# Sequence variants of a minibinder against methenyltetrahydrofolate cyclohydrolase

The target is an amniote methenyltetrahydrofolate cyclohydrolase, an enzyme of folate metabolism, and the sequence used may represent a single domain. Its site combines a largely hydrophobic helical surface, an exposed β-strand edge and the neighbouring loops.

Target sequence: MAKQIQKEIQRGVESWISLGNRRPHLSIILVGDNPASHTYVRKKIRAASAVGICSEIILKPKDVSQEELLDITDQLNMDPRVSGILVQLPLPEAAQLWSGLEVFGI

Starting binder (73 residues): QLPKLVPVRPRPRDGPEGPGVVLVDDDIDEEPIYEAYRFMLEVMKEAKKNGDPNLPFWIISAPREEAEKLLNQ

Predicted starting complex, target first:
Amino acid sequence: MAKQIQKEIQRGVESWISLGNRRPHLSIILVGDNPASHTYVRKKIRAASAVGICSEIILKPKDVSQEELLDITDQLNMDPRVSGILVQLPLPEAAQLWSGLEVFGI
Amino acid sequence: QLPKLVPVRPRPRDGPEGPGVVLVDDDIDEEPIYEAYRFMLEVMKEAKKNGDPNLPFWIISAPREEAEKLLNQ
């Protein structure tokens, strides 16, 4: 199951690039220093690499403001390199008033 | 169970609506993350075919307990 879907995605990415498109790029937003969250993000990076998707981590301290997260979101939504945005939850307790998905417009 | 697509508008301000959002349960092994990546690629292909704006696909990833809270809202 996982091997078949992995190969399917790999072929899809190669076909996409062969048509003249940019390699898919995944921006991962990780807030704070929760070790479990870092472990989950590393798994996403390995999975992206396995299927030919570029990835990067946007790591912010646990006290990042809602305003800064909103600004990051605006930048990513306008960035032509970015194919996907991944947000690793939970957000830190300081962010809980706007946690869930509201800070990202979701 | 596979990630659910949540039809949302990622507009913290006056930005345009994005192509979609899926939720990944981190307590399931690798299959949900690959399904999310596959869906992202399918959305990218469809957007290009239709001449839609190149807006990013959103993935929300959370441990089981947190994911369940989001789905029950």

The structures and binding effects described here are plausible, but all are computed and none is measured. In the starting model, the binder's first helix lies against the target's helices and its third strand pairs with the target's strand edge. Each trial mutates the incumbent, the best design so far, and is compared with it. Target residues are labelled as such; all others belong to the binder.

## 1. Y37R and I59E

With Y37R and I59E, the design is predicted to bind far more weakly. In the first helix, Y37 sits among target L26, A47, A48 and I53 and hydrogen-bonds to the backbone of target K44. In the third strand, I59 pairs with target I85 and V87 and rests against target L86.

The mutant adopts a different pose, with R37 against target I9 and E59 grazing target E8. Charges are probably poorly accommodated on these nonpolar surfaces, although the effects of the two mutations cannot be separated. Neither is kept.

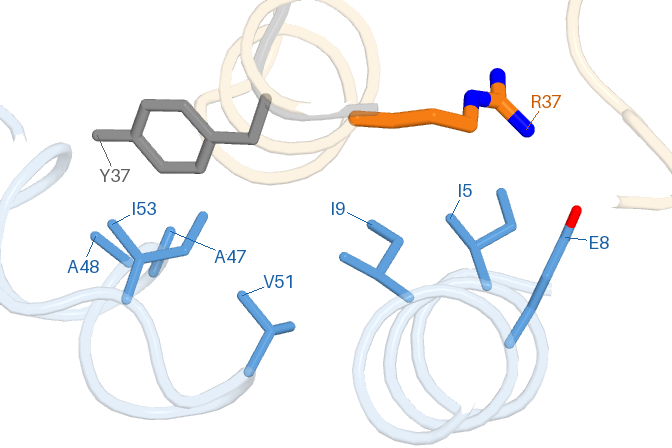
Y37R, with the old side chain in gray, the new one in orange and target residues, including I9, A47, A48 and I53, in blue. Each close-up shows one of several predicted models, with close polar atoms joined by dashes; the text goes by what most predictions agree on, which may be fewer bonds.

## 2. K45M

K45M leaves predicted affinity about the same. Lysine at this first-helix position lies against target W16. Methionine preserves that contact and adds target G12, while L41 loses touch with the tryptophan. The positive charge appears dispensable, and the starting design remains the incumbent.

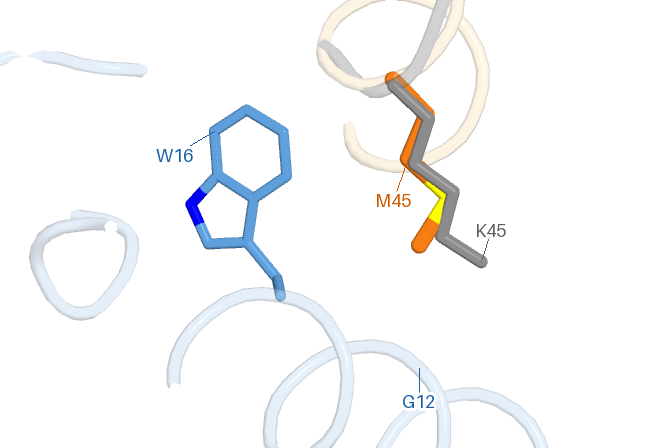
K45M beside target G12 and W16.

## 3. R9P and Y34F

The modelled interface is no better or worse with R9P and Y34F. In the first helix, F34 retains the tyrosine's packing against target I5, Q6, I9, A47 and V51, suggesting that the ring suffices without its hydroxyl. Position 9, in the first strand, has only marginal contact in either form. The pair is set aside.

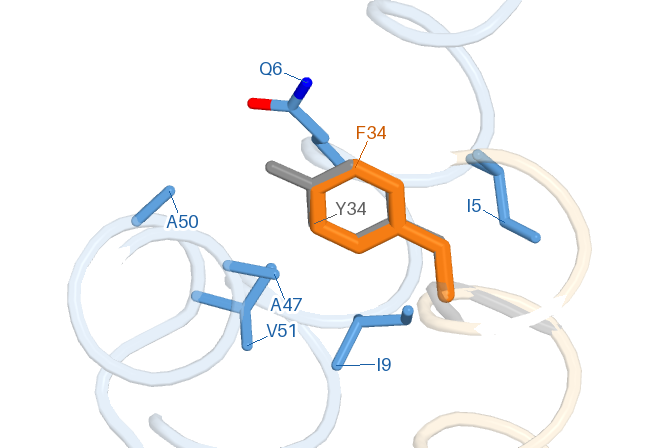
Y34F among target I5, Q6, I9, A47, A50 and V51.

## 4. R38G

The R38G variant is predicted to bind about as tightly as the incumbent. Glycine removes a salt bridge from the first helix to target E8, along with most of this position's packing against target I5 and I9. These interactions seem to contribute little on balance, as is common for salt bridges that compete with water. R38 stays.

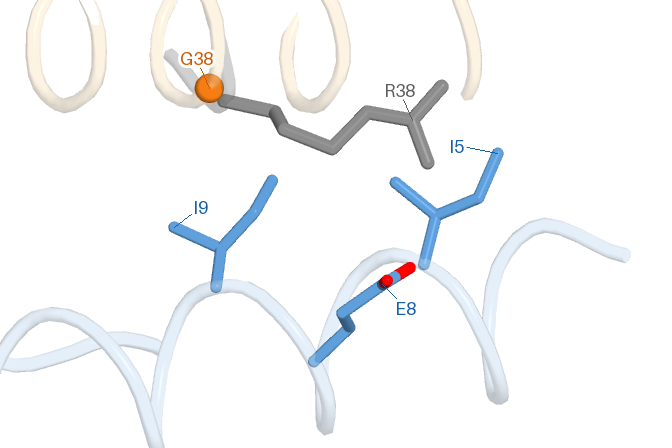
R38G with target I5, E8 and I9.

## 5. P16K and P56K

Combining P16K with P56K has little effect on predicted affinity. Loop position 16 makes no persistent target contact as either residue. In the loop before the third strand, K56 keeps the proline's contacts with target N77, V82 and I85, loses target G84 and adds hydrogen bonds to the backbone of target D79 and V82. The added bonds bring no evident net gain in this combination, and the incumbent stands.

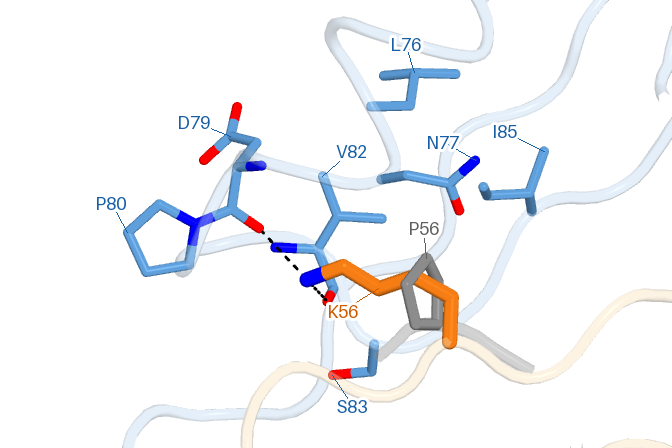
P56K and its target neighbours, including N77, D79, V82 and I85.

## 6. K48H

With K48H, the modelled interface neither improves nor deteriorates. Histidine in the first helix still meets target W16 but gives up the lysine's packing and hydrogen bond with target N21, which therefore appear inessential. The mutation is not adopted.

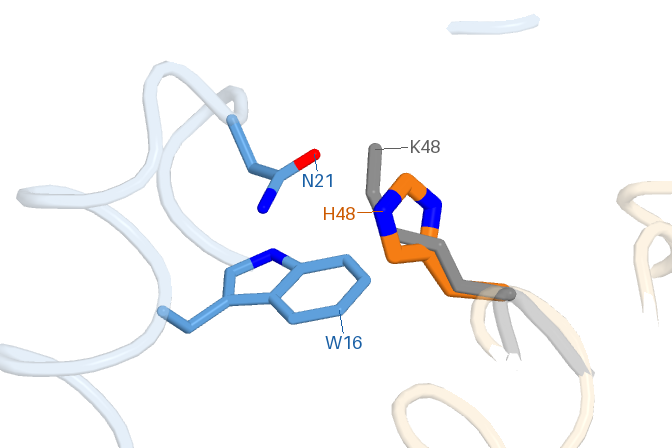
K48H near target W16 and N21.

## 7. R13E

Predicted affinity is essentially unchanged by R13E. The loop arginine only brushes target L70, D71 and D74, and glutamate has no consistent contact. Reversing a charge near acidic residues could be costly, but this loop is probably too loosely engaged for it to matter. R13 is retained.

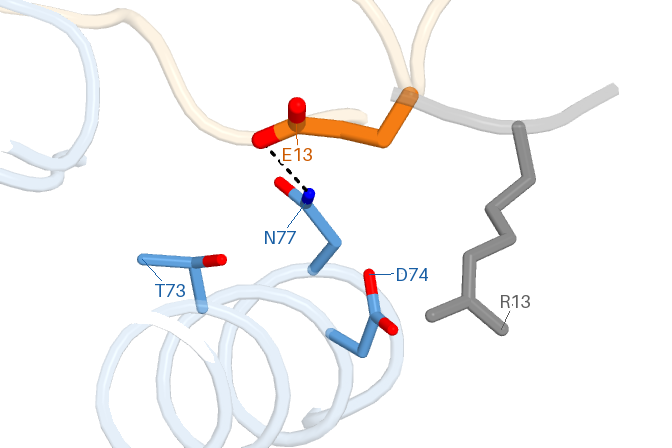
R13E near target T73, D74 and N77, with the old binder superimposed on the new pose.

## 8. W58L

W58L yields a design of similar predicted affinity. The third-strand tryptophan spans target T73, I85, V87 and F104, whereas leucine reaches only target I85. The contacts do not explain why so much packing can be spared. The starting design is still the incumbent.

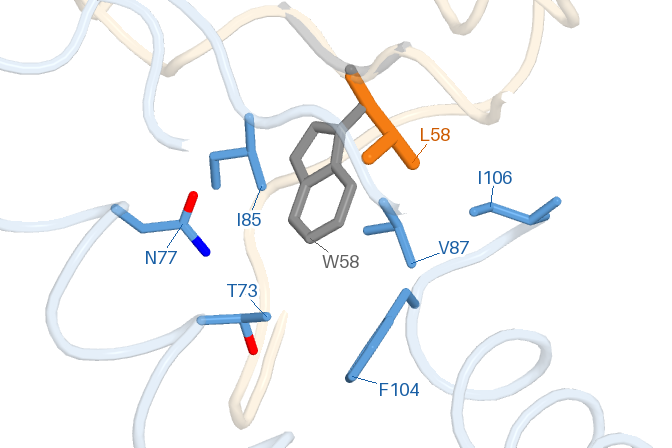
W58L facing target residues that include T73, I85, V87 and F104.

## 9. D27E and L41V

With D27E and L41V, the design is predicted to bind more tightly. Both positions nevertheless lose contact. Loop residue 27 gives up its hydrogen bond to target Y40. In the first helix, L41 lies against target G12, V13 and W16, while the shorter valine only skims target I9, G12 and V13.

Elsewhere, V6 and V8 now meet target V103 and L101, respectively, and P7 forms a backbone hydrogen bond with target F104. This engagement of the first strand may explain the gain, though it cannot be assigned to either mutation. Both enter the incumbent.

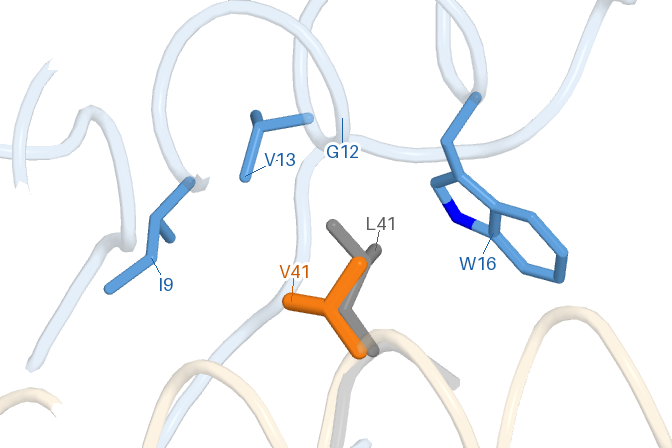
L41V opposite target I9, G12, V13 and W16.

## 10. R38K

R38K makes no appreciable difference to predicted affinity. Lysine maintains the salt bridge to target E8 and the contact with target I9, and adds packing against target I5 and E8. Together with the glycine variant, this suggests a tolerant position. The incumbent keeps its arginine.

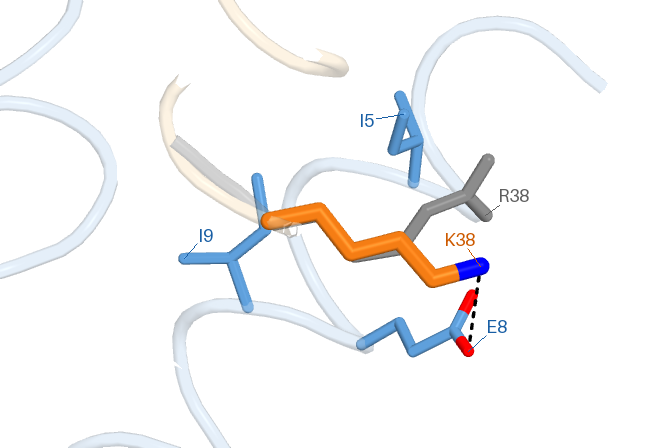
R38K alongside target I5, E8 and I9.

## 11. P56K and W58F

The design carrying P56K and W58F is predicted to bind much as the incumbent does. K56 again hydrogen-bonds to the backbone of target D79 and V82. The smaller ring of F58 keeps the contact with target W98 but loses target T73, I85 and V87. A gain at one position may offset a loss at the other, and the pair is not carried forward.

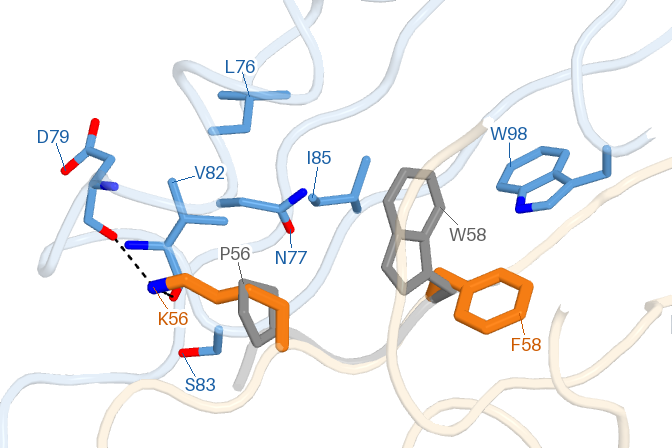
P56K and W58F with nearby target residues, including D79, V82, I85 and W98.

## 12. P56K

With P56K alone, the modelled interface improves. Lysine keeps the proline's contacts with target N77 and I85, adds packing against target V82 and hydrogen-bonds to the backbone of target D79 and V82. Its amino group can donate to loop carbonyls, which proline cannot do.

Comparison with trial 11 suggests that W58F cancels this benefit. The same bonds bring no gain in trial 5, however, where P16K is present and D27E and L41V are absent, so their value seems to depend on the surrounding sequence. P56K joins the incumbent.

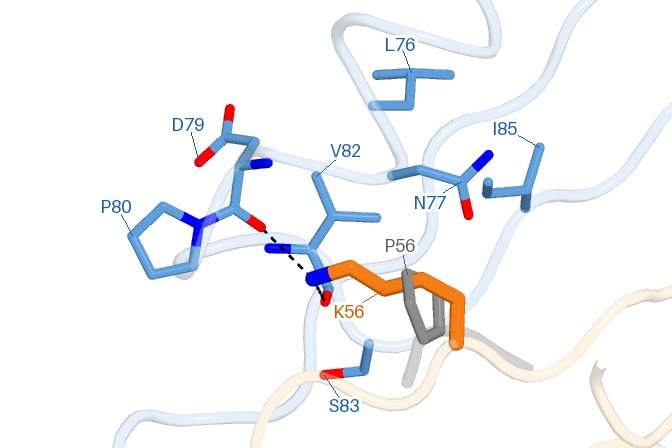
P56K beside target L76, N77, D79, P80, V82, S83 and I85.

## 13. G15Q and L71Q

After G15Q and L71Q, predicted affinity is much lower. Local changes are small: loop residue 15 loses a glancing contact with target N77, and residue 71 in the second helix remains at the fringe of target V103.

The pose shifts, however, and P7 and R9 lose their backbone hydrogen bonds to target F104 and E102. New contacts from D26 to target Y40, K44 and Q88 apparently do not compensate. Replacing a flexible glycine or a hydrophobic leucine may disturb the placement of the first strand, but neither mutation is tested alone. Both are discarded.

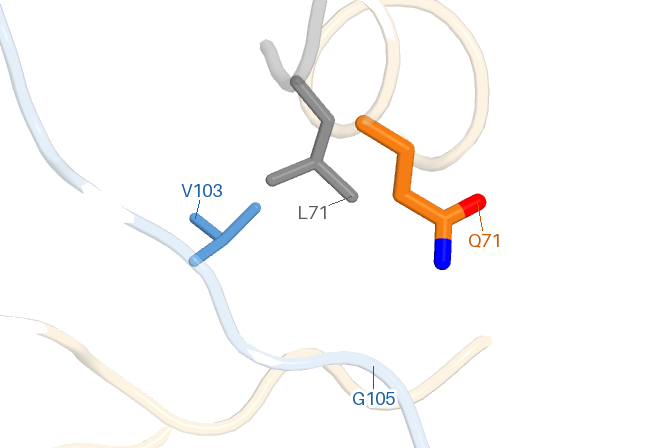
L71Q near target V103 and G105.

## 14. P12T and P16K

P12T and P16K together give a higher predicted affinity. Neither loop residue gains a firm contact: T12 trades the proline's packing against target W98 for slight contact with target N77, L97 and S99, and K16 loses a faint contact with target N77.

Nearby R13, however, now forms salt bridges with target E67, D71 and D74. Removing the prolines plausibly lets the loop present its arginine to this acidic helix face, although their separate contributions are unresolved. The incumbent takes on both mutations.

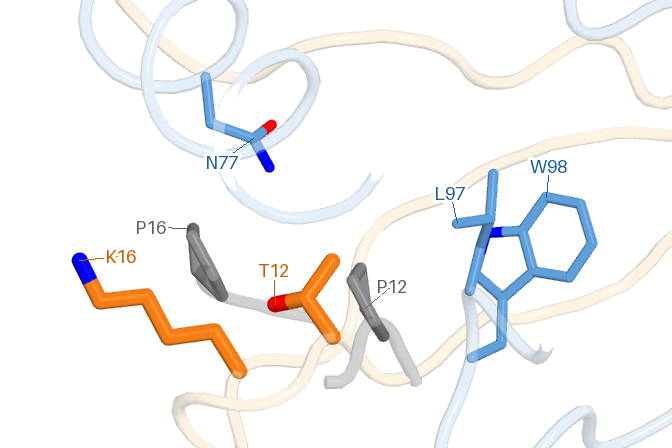
P12T and P16K with target N77, L97 and W98.

## 15. K56I and I59V

Under K56I and I59V, predicted affinity holds steady. Isoleucine cannot form the lysine's hydrogen bonds but extends its packing to target S83 and G84, which may compensate. V59 preserves the strand pairing and the contact with target L86, as suits another β-branched hydrophobic residue. R13 loses its salt bridge to target E67 and gains a hydrogen bond to the backbone of target Q96. Neither mutation is retained.

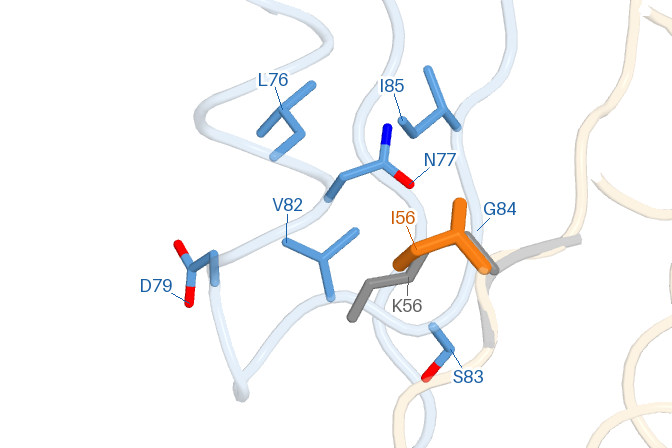
K56I against target residues that include N77, V82, S83, G84 and I85.

## 16. P10V and K45E

The variant with P10V and K45E is predicted to bind comparably to the incumbent. V10 keeps contact with target L101 but loses target W98, while E45 stays against target W16 and releases target G12. The first strand changes register, with R9 replacing P7 as the backbone partner of target F104, so an alternative pairing may serve equally well. The incumbent is unchanged.

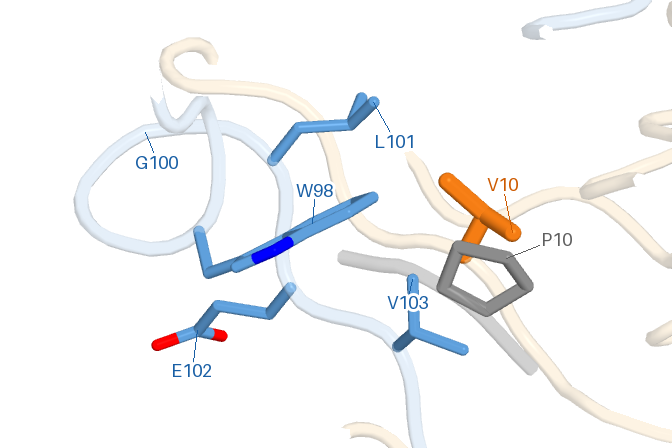
P10V with target W98, G100, L101, E102 and V103.

## Final design and what the predictions favor

The best design is that of trial 14. It carries P12T, P16K, D27E, L41V and P56K and is predicted, with a confidently modelled interface, to bind far more tightly than the starting design.

Final sequence: QLPKLVPVRPRTRDGKEGPGVVLVDDEIDEEPIYEAYRFMVEVMKEAKKNGDPNLKFWIISAPREEAEKLLNQ

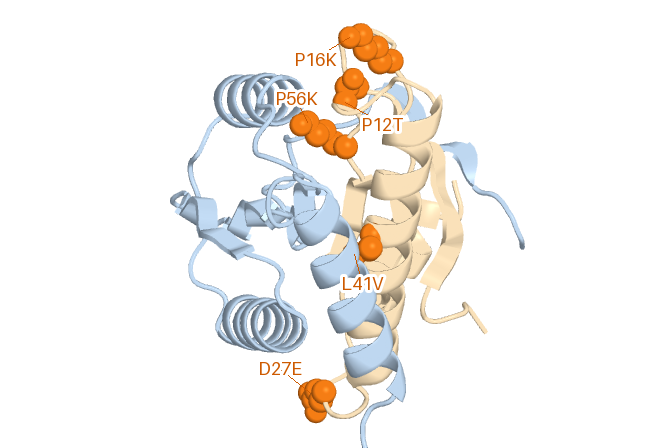
The final complex, with the target in pale blue, the binder in pale orange and side chains that differ from the start as orange spheres.

The predictions favor a binder that pairs with the target's backbone in two regions: residues 57 to 61 along target S83 to L89, and residues 7 to 11 along target S99 to F104. A β-branched hydrophobic side chain suits position 59, and aromatic rings at 34 and 37 cover the target's nonpolar helical surface.

Around this core, the models favor lysine at 56 beside the target's loop backbone, with isoleucine comparable when paired with V59. Tryptophan is preferred to phenylalanine at 58 once K56 is present, and R13 appears useful when its loop lets it reach target E67, D71 and D74. Positions 38, 45 and 48 tolerate the substitutions tried, and valine suffices at 41.

The predictions argue against placing charges at 37 and 59 together, and against changes that unpair the first strand, even when the mutated residues themselves scarcely meet the target.